Student: Which surface of the target, a bacterial nicotinamide-nucleotide adenylyltransferase, does this nanobody cover? Here are the sequences.

Target: MAKPTCVFIGRFQPFHNGHLMVLKGMVKLCDKVKVVIGSSDKSNSKDNPFDIRERKEMIQRALQDENIIPLHDVELLELADDPSDDAWADKCAAKISPCDACWSGDSSVLSLMKTRGIEGREIKEVPGISATEIRKRMSQAGNWQEMVPKAVAQYLFEIEGEQRVAKM

Starting nanobody: QVQLQESGGGLVQAGGSLRLSCKASGISSSNALMTWYRQAPGKERELVALINAYGFRETVDSVKGRFTISRDNVQNTVYLEMNNLKPEDTAVYYCNADLISSSVQYWGQGTQVTVSS

Predicted structure:
């Protein structure tokens, strides 16, 4: 049977082990995976310290290091914020279509996709690994390195990520 | 050493239910993508369901609505609840663990499920 085209929507600030585990599952279920990097126009802030180029680099390095790409068809897409939820949803749906299923940790995103006929699957974060906790530890030079893929930790040191986050 | 032990298989009438267990040792199932596969005689091994600790939980279309995958952190065990079983569900069911920090996958020995008409 043909495997579907699947979508994963998130900010990836930064890309972490939880995100990688979701993608590992998706490539077993899906022929094509589209990763939508939201808030692509945001950077240099407390909630969005890393720009779109940096977030793509984190994802690309992690997927290469795990031998997920180029073996599997994974496409990285960008989507900027919009003050209108309807305008955002139209742009997102246009960018990801055609697709069979959409995963996100954001239930409001999934609700918006459902109104456009796109079936959503919610990813609930569990205590211990979240982008917010990682950024918090980075700002305090705490122990965050084990919460992200090895390639992402290396990249974050290369761009002075702790110093970056601490300024904010 | 990592080991995966399946149990709960057996013979059941069509329409019946079984619950398979996969107990992990040597790893925490929270650090792995856990997958159930099945293989009928003369057929390729096929994915049935998968789960991880980050909320990713899915079943394939052929068993959707009938099979449910779940996990128990305390018991370090993954379950496959199988309801409304059909003869075509007859297979050896295998547990697989794919660790976050490695490309290495681990396999259990399998447990036989036989559904009689």
């Amino acid at each position: 049977m043909a495997k579907p085209t699947c979508v994963f929507i998130g900010r990836f600030q930064p890309f972490h082990n939880g995100h990688l585990m979701v993608l590992k599952g998706m490539v077993k279920l899906c022929d094509k995976v589209k990763v939508v990097i939201g808030s692509s126009d945001k950077s240099n802030s407390k909630d969005n310290p890393f720009d779109i180029r940096e977030r793509k680099e984190m994802i690309q390095r992690a997927l290469q290091d795990e031998n997920i790409i180029p073996l599997h068809d994974v496409e990285l897409l960008e989507l900027a914020d919009d003050p209108s939820d309807d305008a955002w949803a139209d742009k997102c749906a246009a960018k990801i279509s055609p697709c069979d299923a959409c995963w996100s940790g954001d239930s409001s995103v999934l609700s918006l996709m459902k109104t456009r006929g796109i079936e959503g699957r919610e990813i609930k974060e569990v205590p211990g690994i979240s982008a917010t906790e990682i950024r918090k530890r980075m700002s305090q030079a705490g122990n965050w390195q084990e919460m992200v893929p090895k390639a992402v930790a290396q990249y974050l040191f290369e761009i002075e990520g702790e110093q970056r986050v601490a300024k904010m | 050493q990592v080991q995966l032990q399946e149990s709960g298989g057996g013979l059941v009438q069509a329409g019946g239910s079984l619950r398979l267990s996969c107990k992990a040792s040597g790893i925490s199932s929270s650090n792995a993508l856990m997958t159930w596969y099945r293989q009928a005689p003369g057929k390729e091994r096929e994915l049935v369901a998968l789960i991880n600790a980050y909320g990713f939980r899915e079943t394939v279309d052929s068993v959707k609505g009938r099979f449910t995958i779940s996990r128990d952190n305390v018991q370090n065990t993954v379950y496959l609840e199988m309801n409304n079983l059909k003869p075509e569900d007859t297979a050896v069911y295998y547990c697989n663990a794919d660790l976050i920090s490695s490309s290495v996958q681990y396999w259990g020995q399998g447990t036989q499920v036989t559904v009689s008409s």

Tutor: It covers the helix running from the target's Asn17 to Leu29, the strand residues Trp103 and Arg121, and a nearby loop. Numbering is sequential along each chain, with no antibody scheme. Every structure and effect on binding here is a computer prediction, not a measurement. Each variant is compared with the parent, the best design so far.

Student: What does p.Leu50Ala do in the nanobody's CDR2?

Tutor: It is expected to reduce affinity. Leu50 rests against the target's Gly25, Lys28 and Leu29, whereas alanine makes no lasting contact. Hydrogen bonds from the binder's Asn96 and Ser102 also disappear. Glycine leaves room on the helix surface, and leucine probably supplies the bulk to fill it.

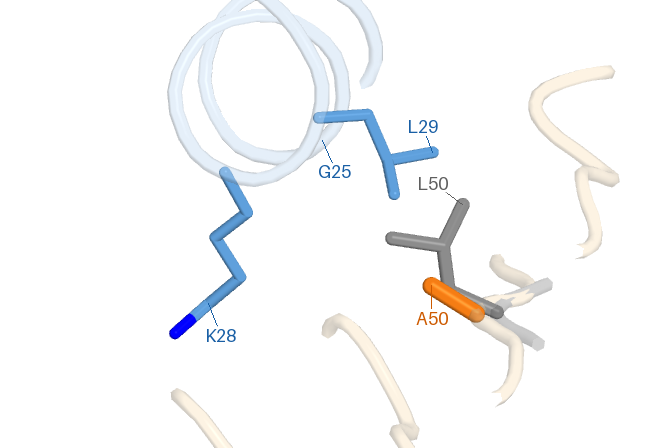
The p.Leu50Ala site beside the target's Gly25, Lys28 and Leu29, with the old side chain gray, the new one orange and target residues blue. Here and below, any dashes link polar atoms that lie close in one sampled model; the description keeps to bonds found in a majority of the models.

Student: And p.Glu58Ser in CDR2 with p.Ile100Asn in CDR3?

Tutor: The predicted effect is strongly negative, and no reliable binding arrangement emerges. In the parent, Glu58 forms a salt bridge with the target's Arg121 and a hydrogen bond with its Trp103, while Ile100 lies against its Asn17, Leu20 and Met21. A charge and a hydrophobic side chain go together, so neither can be singled out.

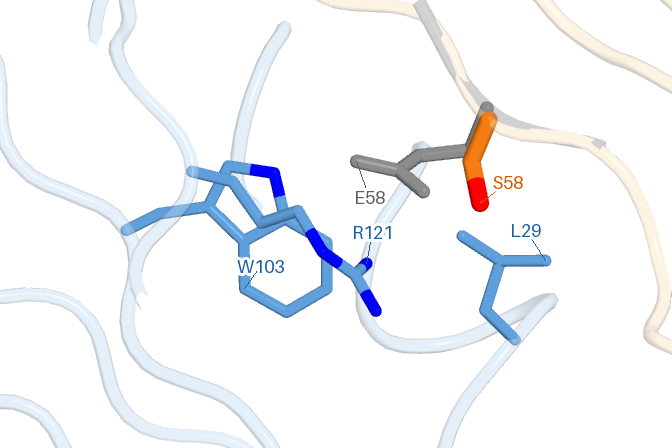
The p.Glu58Ser site, overlaid on the parent's pose, with the target's Leu29, Trp103 and Arg121.

Student: How about p.Asn31Trp in CDR1?

Tutor: That is expected to hurt. Asn31 only grazes the target's Met21, and tryptophan settles against its Ile129. A new hydrophobic contact looks attractive, so the contacts don't explain this result.

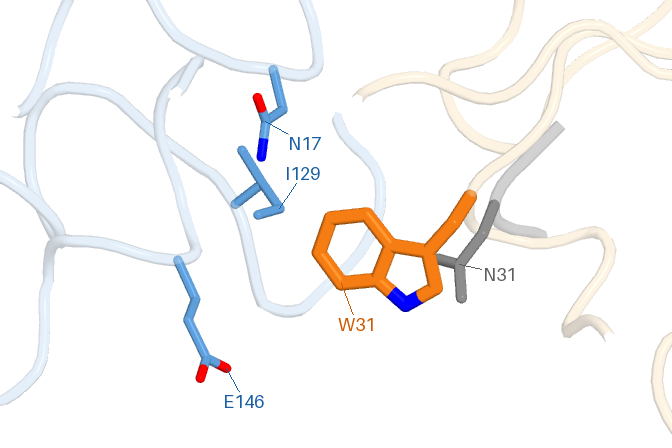
The p.Asn31Trp site with the target's Asn17, Ile129 and Glu146.

Student: What happens with p.Asp98Ile in CDR3?

Tutor: It is expected to reduce affinity sharply, and the complex can't be modelled with confidence. Asp98 forms a salt bridge with the target's Lys24. Isoleucine removes that pairing and offers the lysine's charge no polar partner, which may be the trouble.

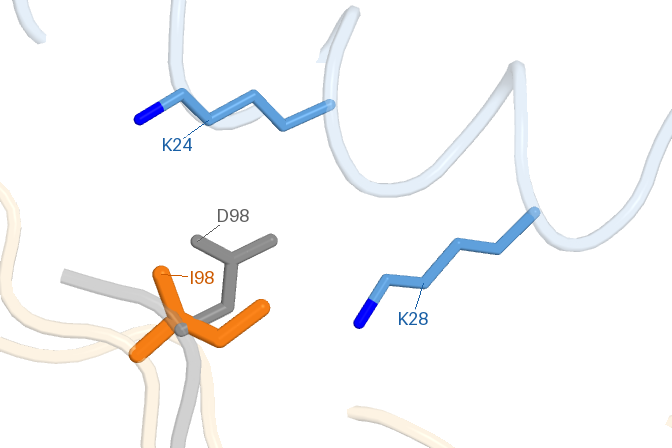
The p.Asp98Ile site with the target's Lys24 and Lys28.

Student: What about p.Leu50Lys?

Tutor: This is expected to hurt badly, leaving no trustworthy pose. Lysine would bring a positive charge to where leucine meets the target's Gly25, Lys28 and Leu29. Together with the alanine result, that suggests the site needs both bulk and nonpolar character.

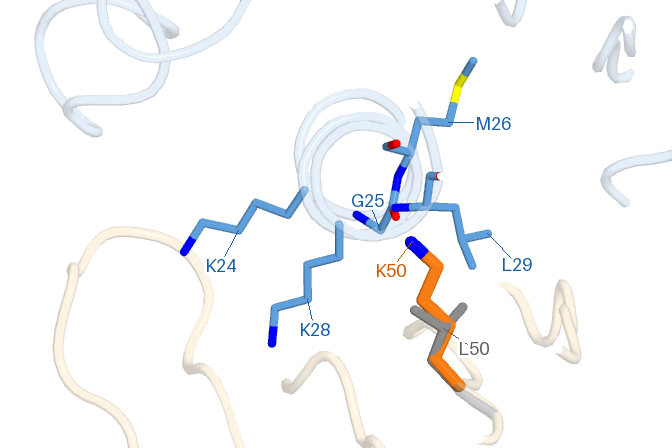
The p.Leu50Lys site, overlaid on the parent's pose, with the target's Lys24, Gly25, Met26, Lys28 and Leu29.

Student: And p.Ala53Pro in CDR2 combined with p.Asp98Phe?

Tutor: For this pair the predicted effect is very negative, and the binder's placement is uncertain. Ala53 only brushes the target's Val126, but proline could constrain the loop. Phenylalanine gives up the salt bridge to the target's Lys24, as isoleucine did. That might suffice, though this variant can't separate the mutations.

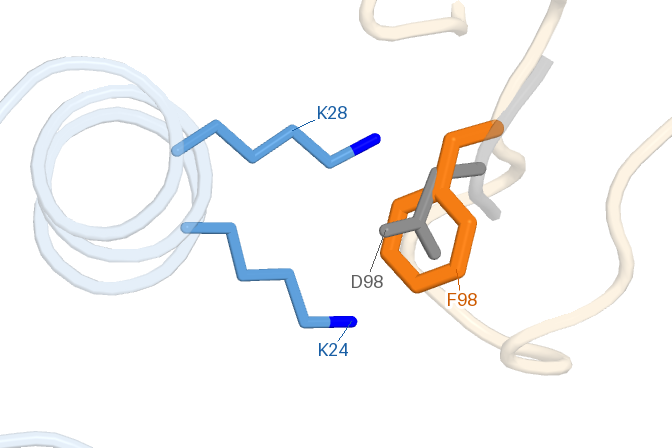
The p.Asp98Phe site with the target's Lys24 and Lys28.

Student: What does p.Asn52Tyr do in CDR2?

Tutor: It is expected to enhance affinity, so this variant becomes the parent. Asn52 touches the target's Met21 and hydrogen-bonds to its backbone. Tyrosine lies across Met21, Val22 and Gly25 and bonds to the backbone of Val22 and Met26. Its ring probably covers the helix better while keeping a polar tip.

The pose shifts as well. The binder's Tyr54 leaves the target's Gly18 and Ile129 for Lys124, its Phe56 trades Val22 for Arg121, and its Ile100 reaches Val126.

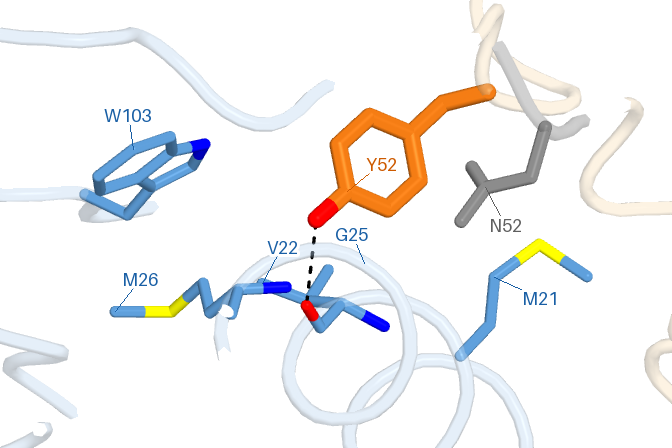
The p.Asn52Tyr site with the target's Met21, Val22, Gly25, Met26 and Trp103.

Student: From that parent, what about p.Tyr54Phe in CDR2 with p.Ile100Val?

Tutor: The pair is expected to help, and both mutations are carried forward. Phe54 keeps tyrosine's contacts with the target's Ile123 and Lys124 and adds Val22. Val100 stays on the target's Asn17 and Met21, exchanging Val126 for Leu20. The binder's framework Tyr37 also gains a hydrogen bond to the target's Lys28. Slightly smaller nonpolar side chains may fit these largely hydrophobic patches better, but neither mutation can take the credit alone.

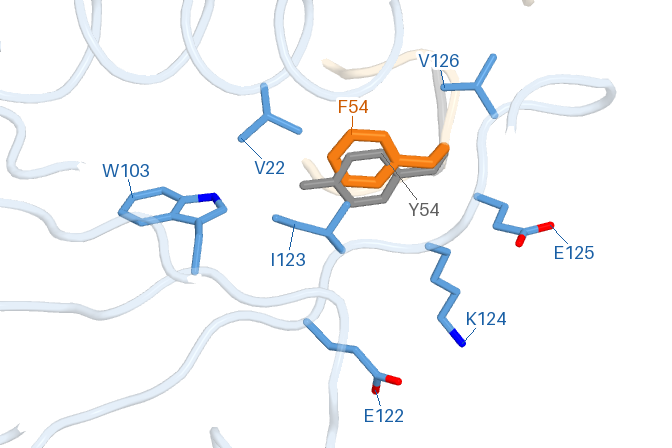
The p.Tyr54Phe site with the target's Val22, Trp103 and the stretch from Glu122 to Val126.

Student: How does p.Phe56Gln fare in CDR2?

Tutor: A large reduction in affinity is expected. Phe56 presses against the target's Trp103 and Arg121, while glutamine merely skims them and their neighbours. The binder's Leu99 and Ser102 gain backbone hydrogen bonds to the target's Lys24, but its Tyr52 loses the bond to Met26 and its Ser103 loses one to Glu66. A polar amide seems a poor cover for the tryptophan.

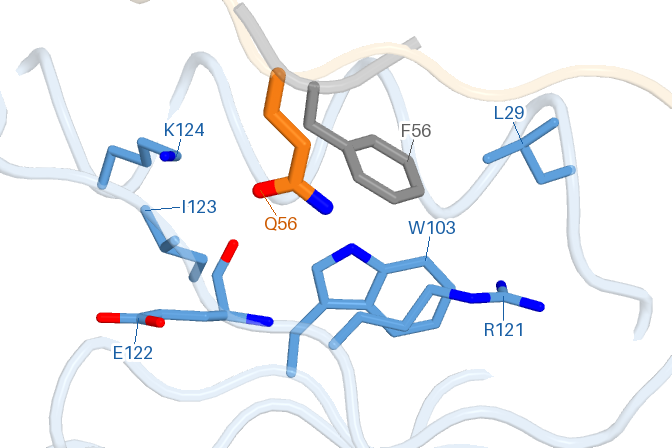
The p.Phe56Gln site with the target's Leu29, Trp103 and Arg121 through Lys124.

Student: And p.Phe56Leu?

Tutor: Here the predicted effect is positive, giving a new parent. Leucine keeps the contacts with the target's Trp103 and Arg121, and the binder's Glu58 now nestles against Arg121 too. The position apparently needs hydrophobic character but no aromatic ring, and the smaller side chain may let Glu58 come closer.

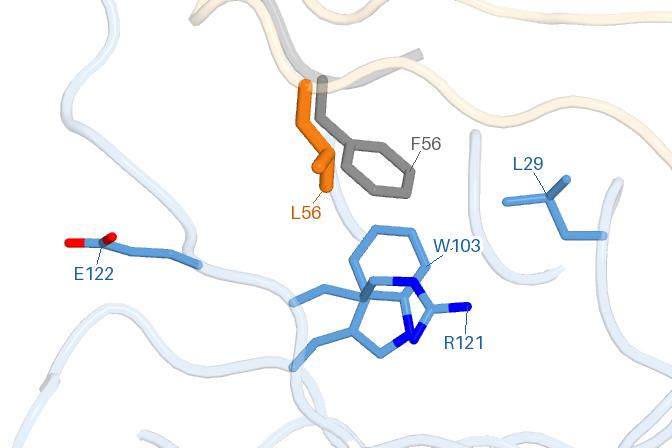
The p.Phe56Leu site with the target's Leu29, Trp103, Arg121 and Glu122.

Student: What about p.Asp98Ser with p.Ser101Glu, both in CDR3?

Tutor: Together they are expected to reduce affinity. Ser98 only brushes the target's Lys24 and Lys28, so the salt bridge is gone. Position 101 stays marginal, grazing the target's Asn17 and Glu66 instead of Asn17 and Glu146. The binder's Tyr37 and Ser103 lose their hydrogen bonds, although its Asn96 gains one and its Leu33 makes more contact. The missing bridge is a plausible cause, but so is a new negative charge near target glutamates.

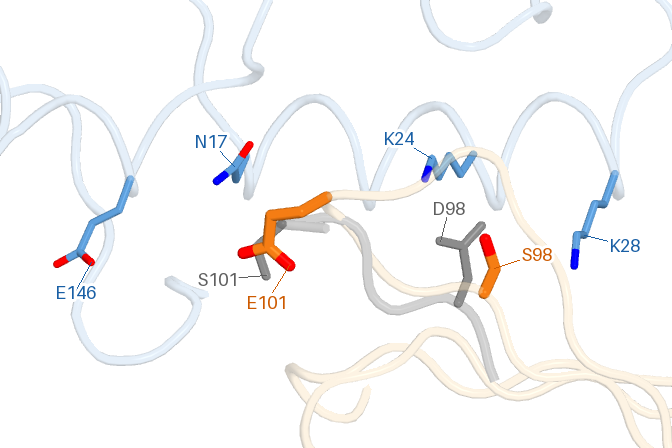
The p.Asp98Ser and p.Ser101Glu sites with the target's Asn17, Lys24, Lys28 and Glu146.

Student: And p.Leu50Val together with p.Tyr52Asn?

Tutor: They are expected to hurt considerably. Valine retains the target's Leu29 but no longer reaches Gly25 or Lys28. Asparagine falls back to the target's Met21, giving up tyrosine's bonds to Val22 and Met26. The binder's Ala53 and Phe54 also lose hydrophobic contacts. Both mutations thin the cover over the helix, and this variant doesn't divide the cost between them.

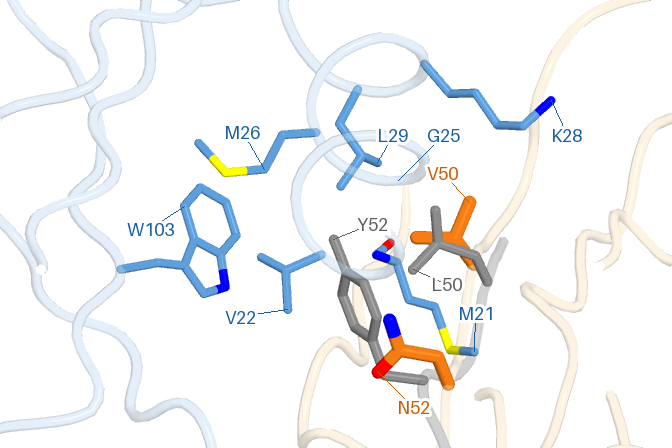
The p.Leu50Val and p.Tyr52Asn sites with the target's Met21, Val22, Gly25, Met26, Lys28, Leu29 and Trp103.

Student: What does p.Ser101Leu do?

Tutor: Its predicted effect is strongly negative, with no dependable model of the complex. Ser101 hardly meets the target's Asn17 and Glu146, so lost contacts don't account for this. Leucine may be too bulky or too nonpolar for that polar edge.

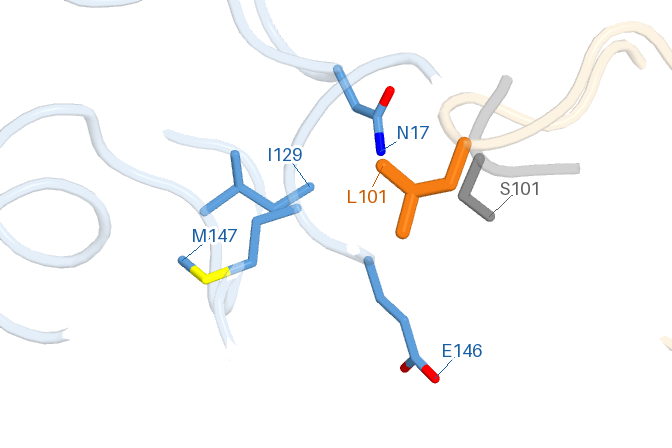
The p.Ser101Leu site, overlaid on the parent's pose, with the target's Asn17, Ile129, Glu146 and Met147.

Student: How about p.Leu56Asn with p.Asp98Asn?

Tutor: That combination is expected to reduce affinity greatly, and the binder finds no convincing position. One amide replaces the leucine against the target's Trp103 and Arg121, and the other removes the charge paired with its Lys24. Both echo earlier setbacks, but their shares are unknown.

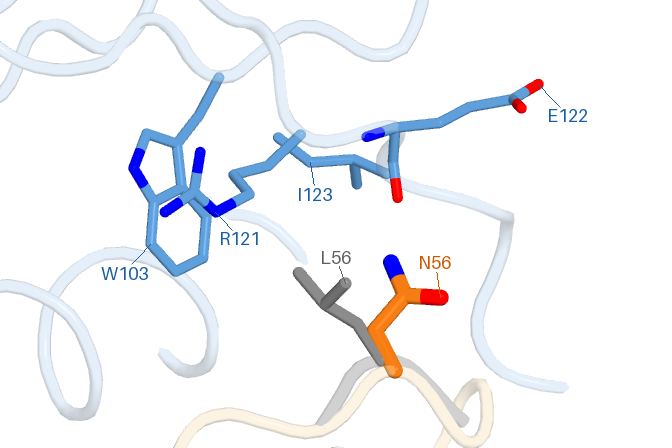
The p.Leu56Asn site, overlaid on the parent's pose, with the target's Trp103, Arg121, Glu122 and Ile123.

Student: And p.Tyr52Asn by itself?

Tutor: It is expected to hurt severely. Asparagine again holds only the target's Met21. The binder's Ala53 slips off Met21, and its Phe54 leaves Val22 and Ile123 for Gly18. New contacts from its Leu33 to the target's Gly25 and Lys28 don't compensate. So this reversal causes a large predicted loss even with Leu50 intact, suggesting that tyrosine also positions its neighbours.

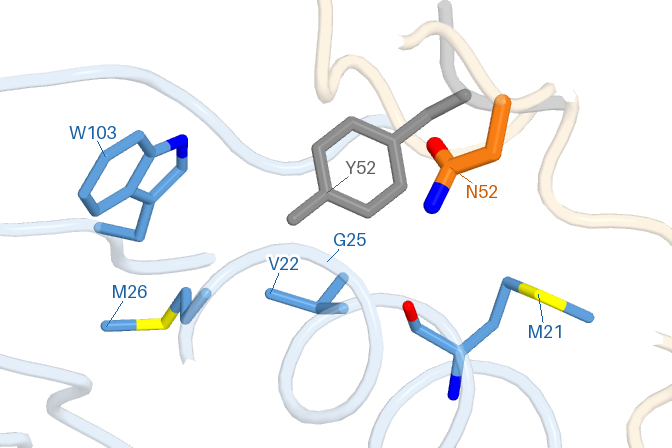
The p.Tyr52Asn site with the target's Met21, Val22, Gly25, Met26 and Trp103.

Student: Which design comes out best overall?

Tutor: The one carrying p.Asn52Tyr, p.Tyr54Phe, p.Phe56Leu and p.Ile100Val. Its interface is modelled with confidence, and it is expected to bind far better than the starting nanobody.

Final nanobody: QVQLQESGGGLVQAGGSLRLSCKASGISSSNALMTWYRQAPGKERELVALIYAFGLRETVDSVKGRFTISRDNVQNTVYLEMNNLKPEDTAVYYCNADLVSSSVQYWGQGTQVTVSS

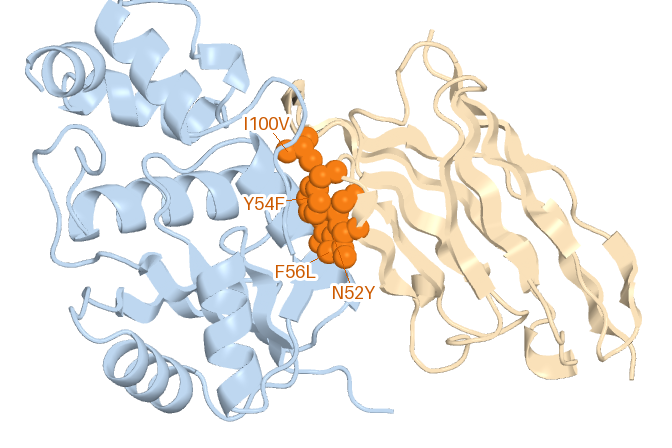
The whole final complex, with the target pale blue, the binder pale orange and side chains that differ from the start as orange spheres.

Student: So what does this target want from a binder?

Tutor: The predictions favor close coverage of its helix by CDR2, with leucine at binder position 50 over Gly25, Lys28 and Leu29, and tyrosine at 52 reaching the helix backbone. They favor a compact hydrophobic side chain at 56, against the target's Trp103 and Arg121. Phe54 and Val100 extend the nonpolar cover, though they are supported only as a pair.

Around that core, the models favor acidic partners for the target's positive charges: Asp98 for Lys24 and, less directly tested, Glu58 for Arg121. They argue against a small or charged residue at binder position 50, asparagine at 52, polar amides at 56 and losing the charge at 98. They also disfavor added bulk at 31 and 101, even though the original side chains there scarcely meet the target.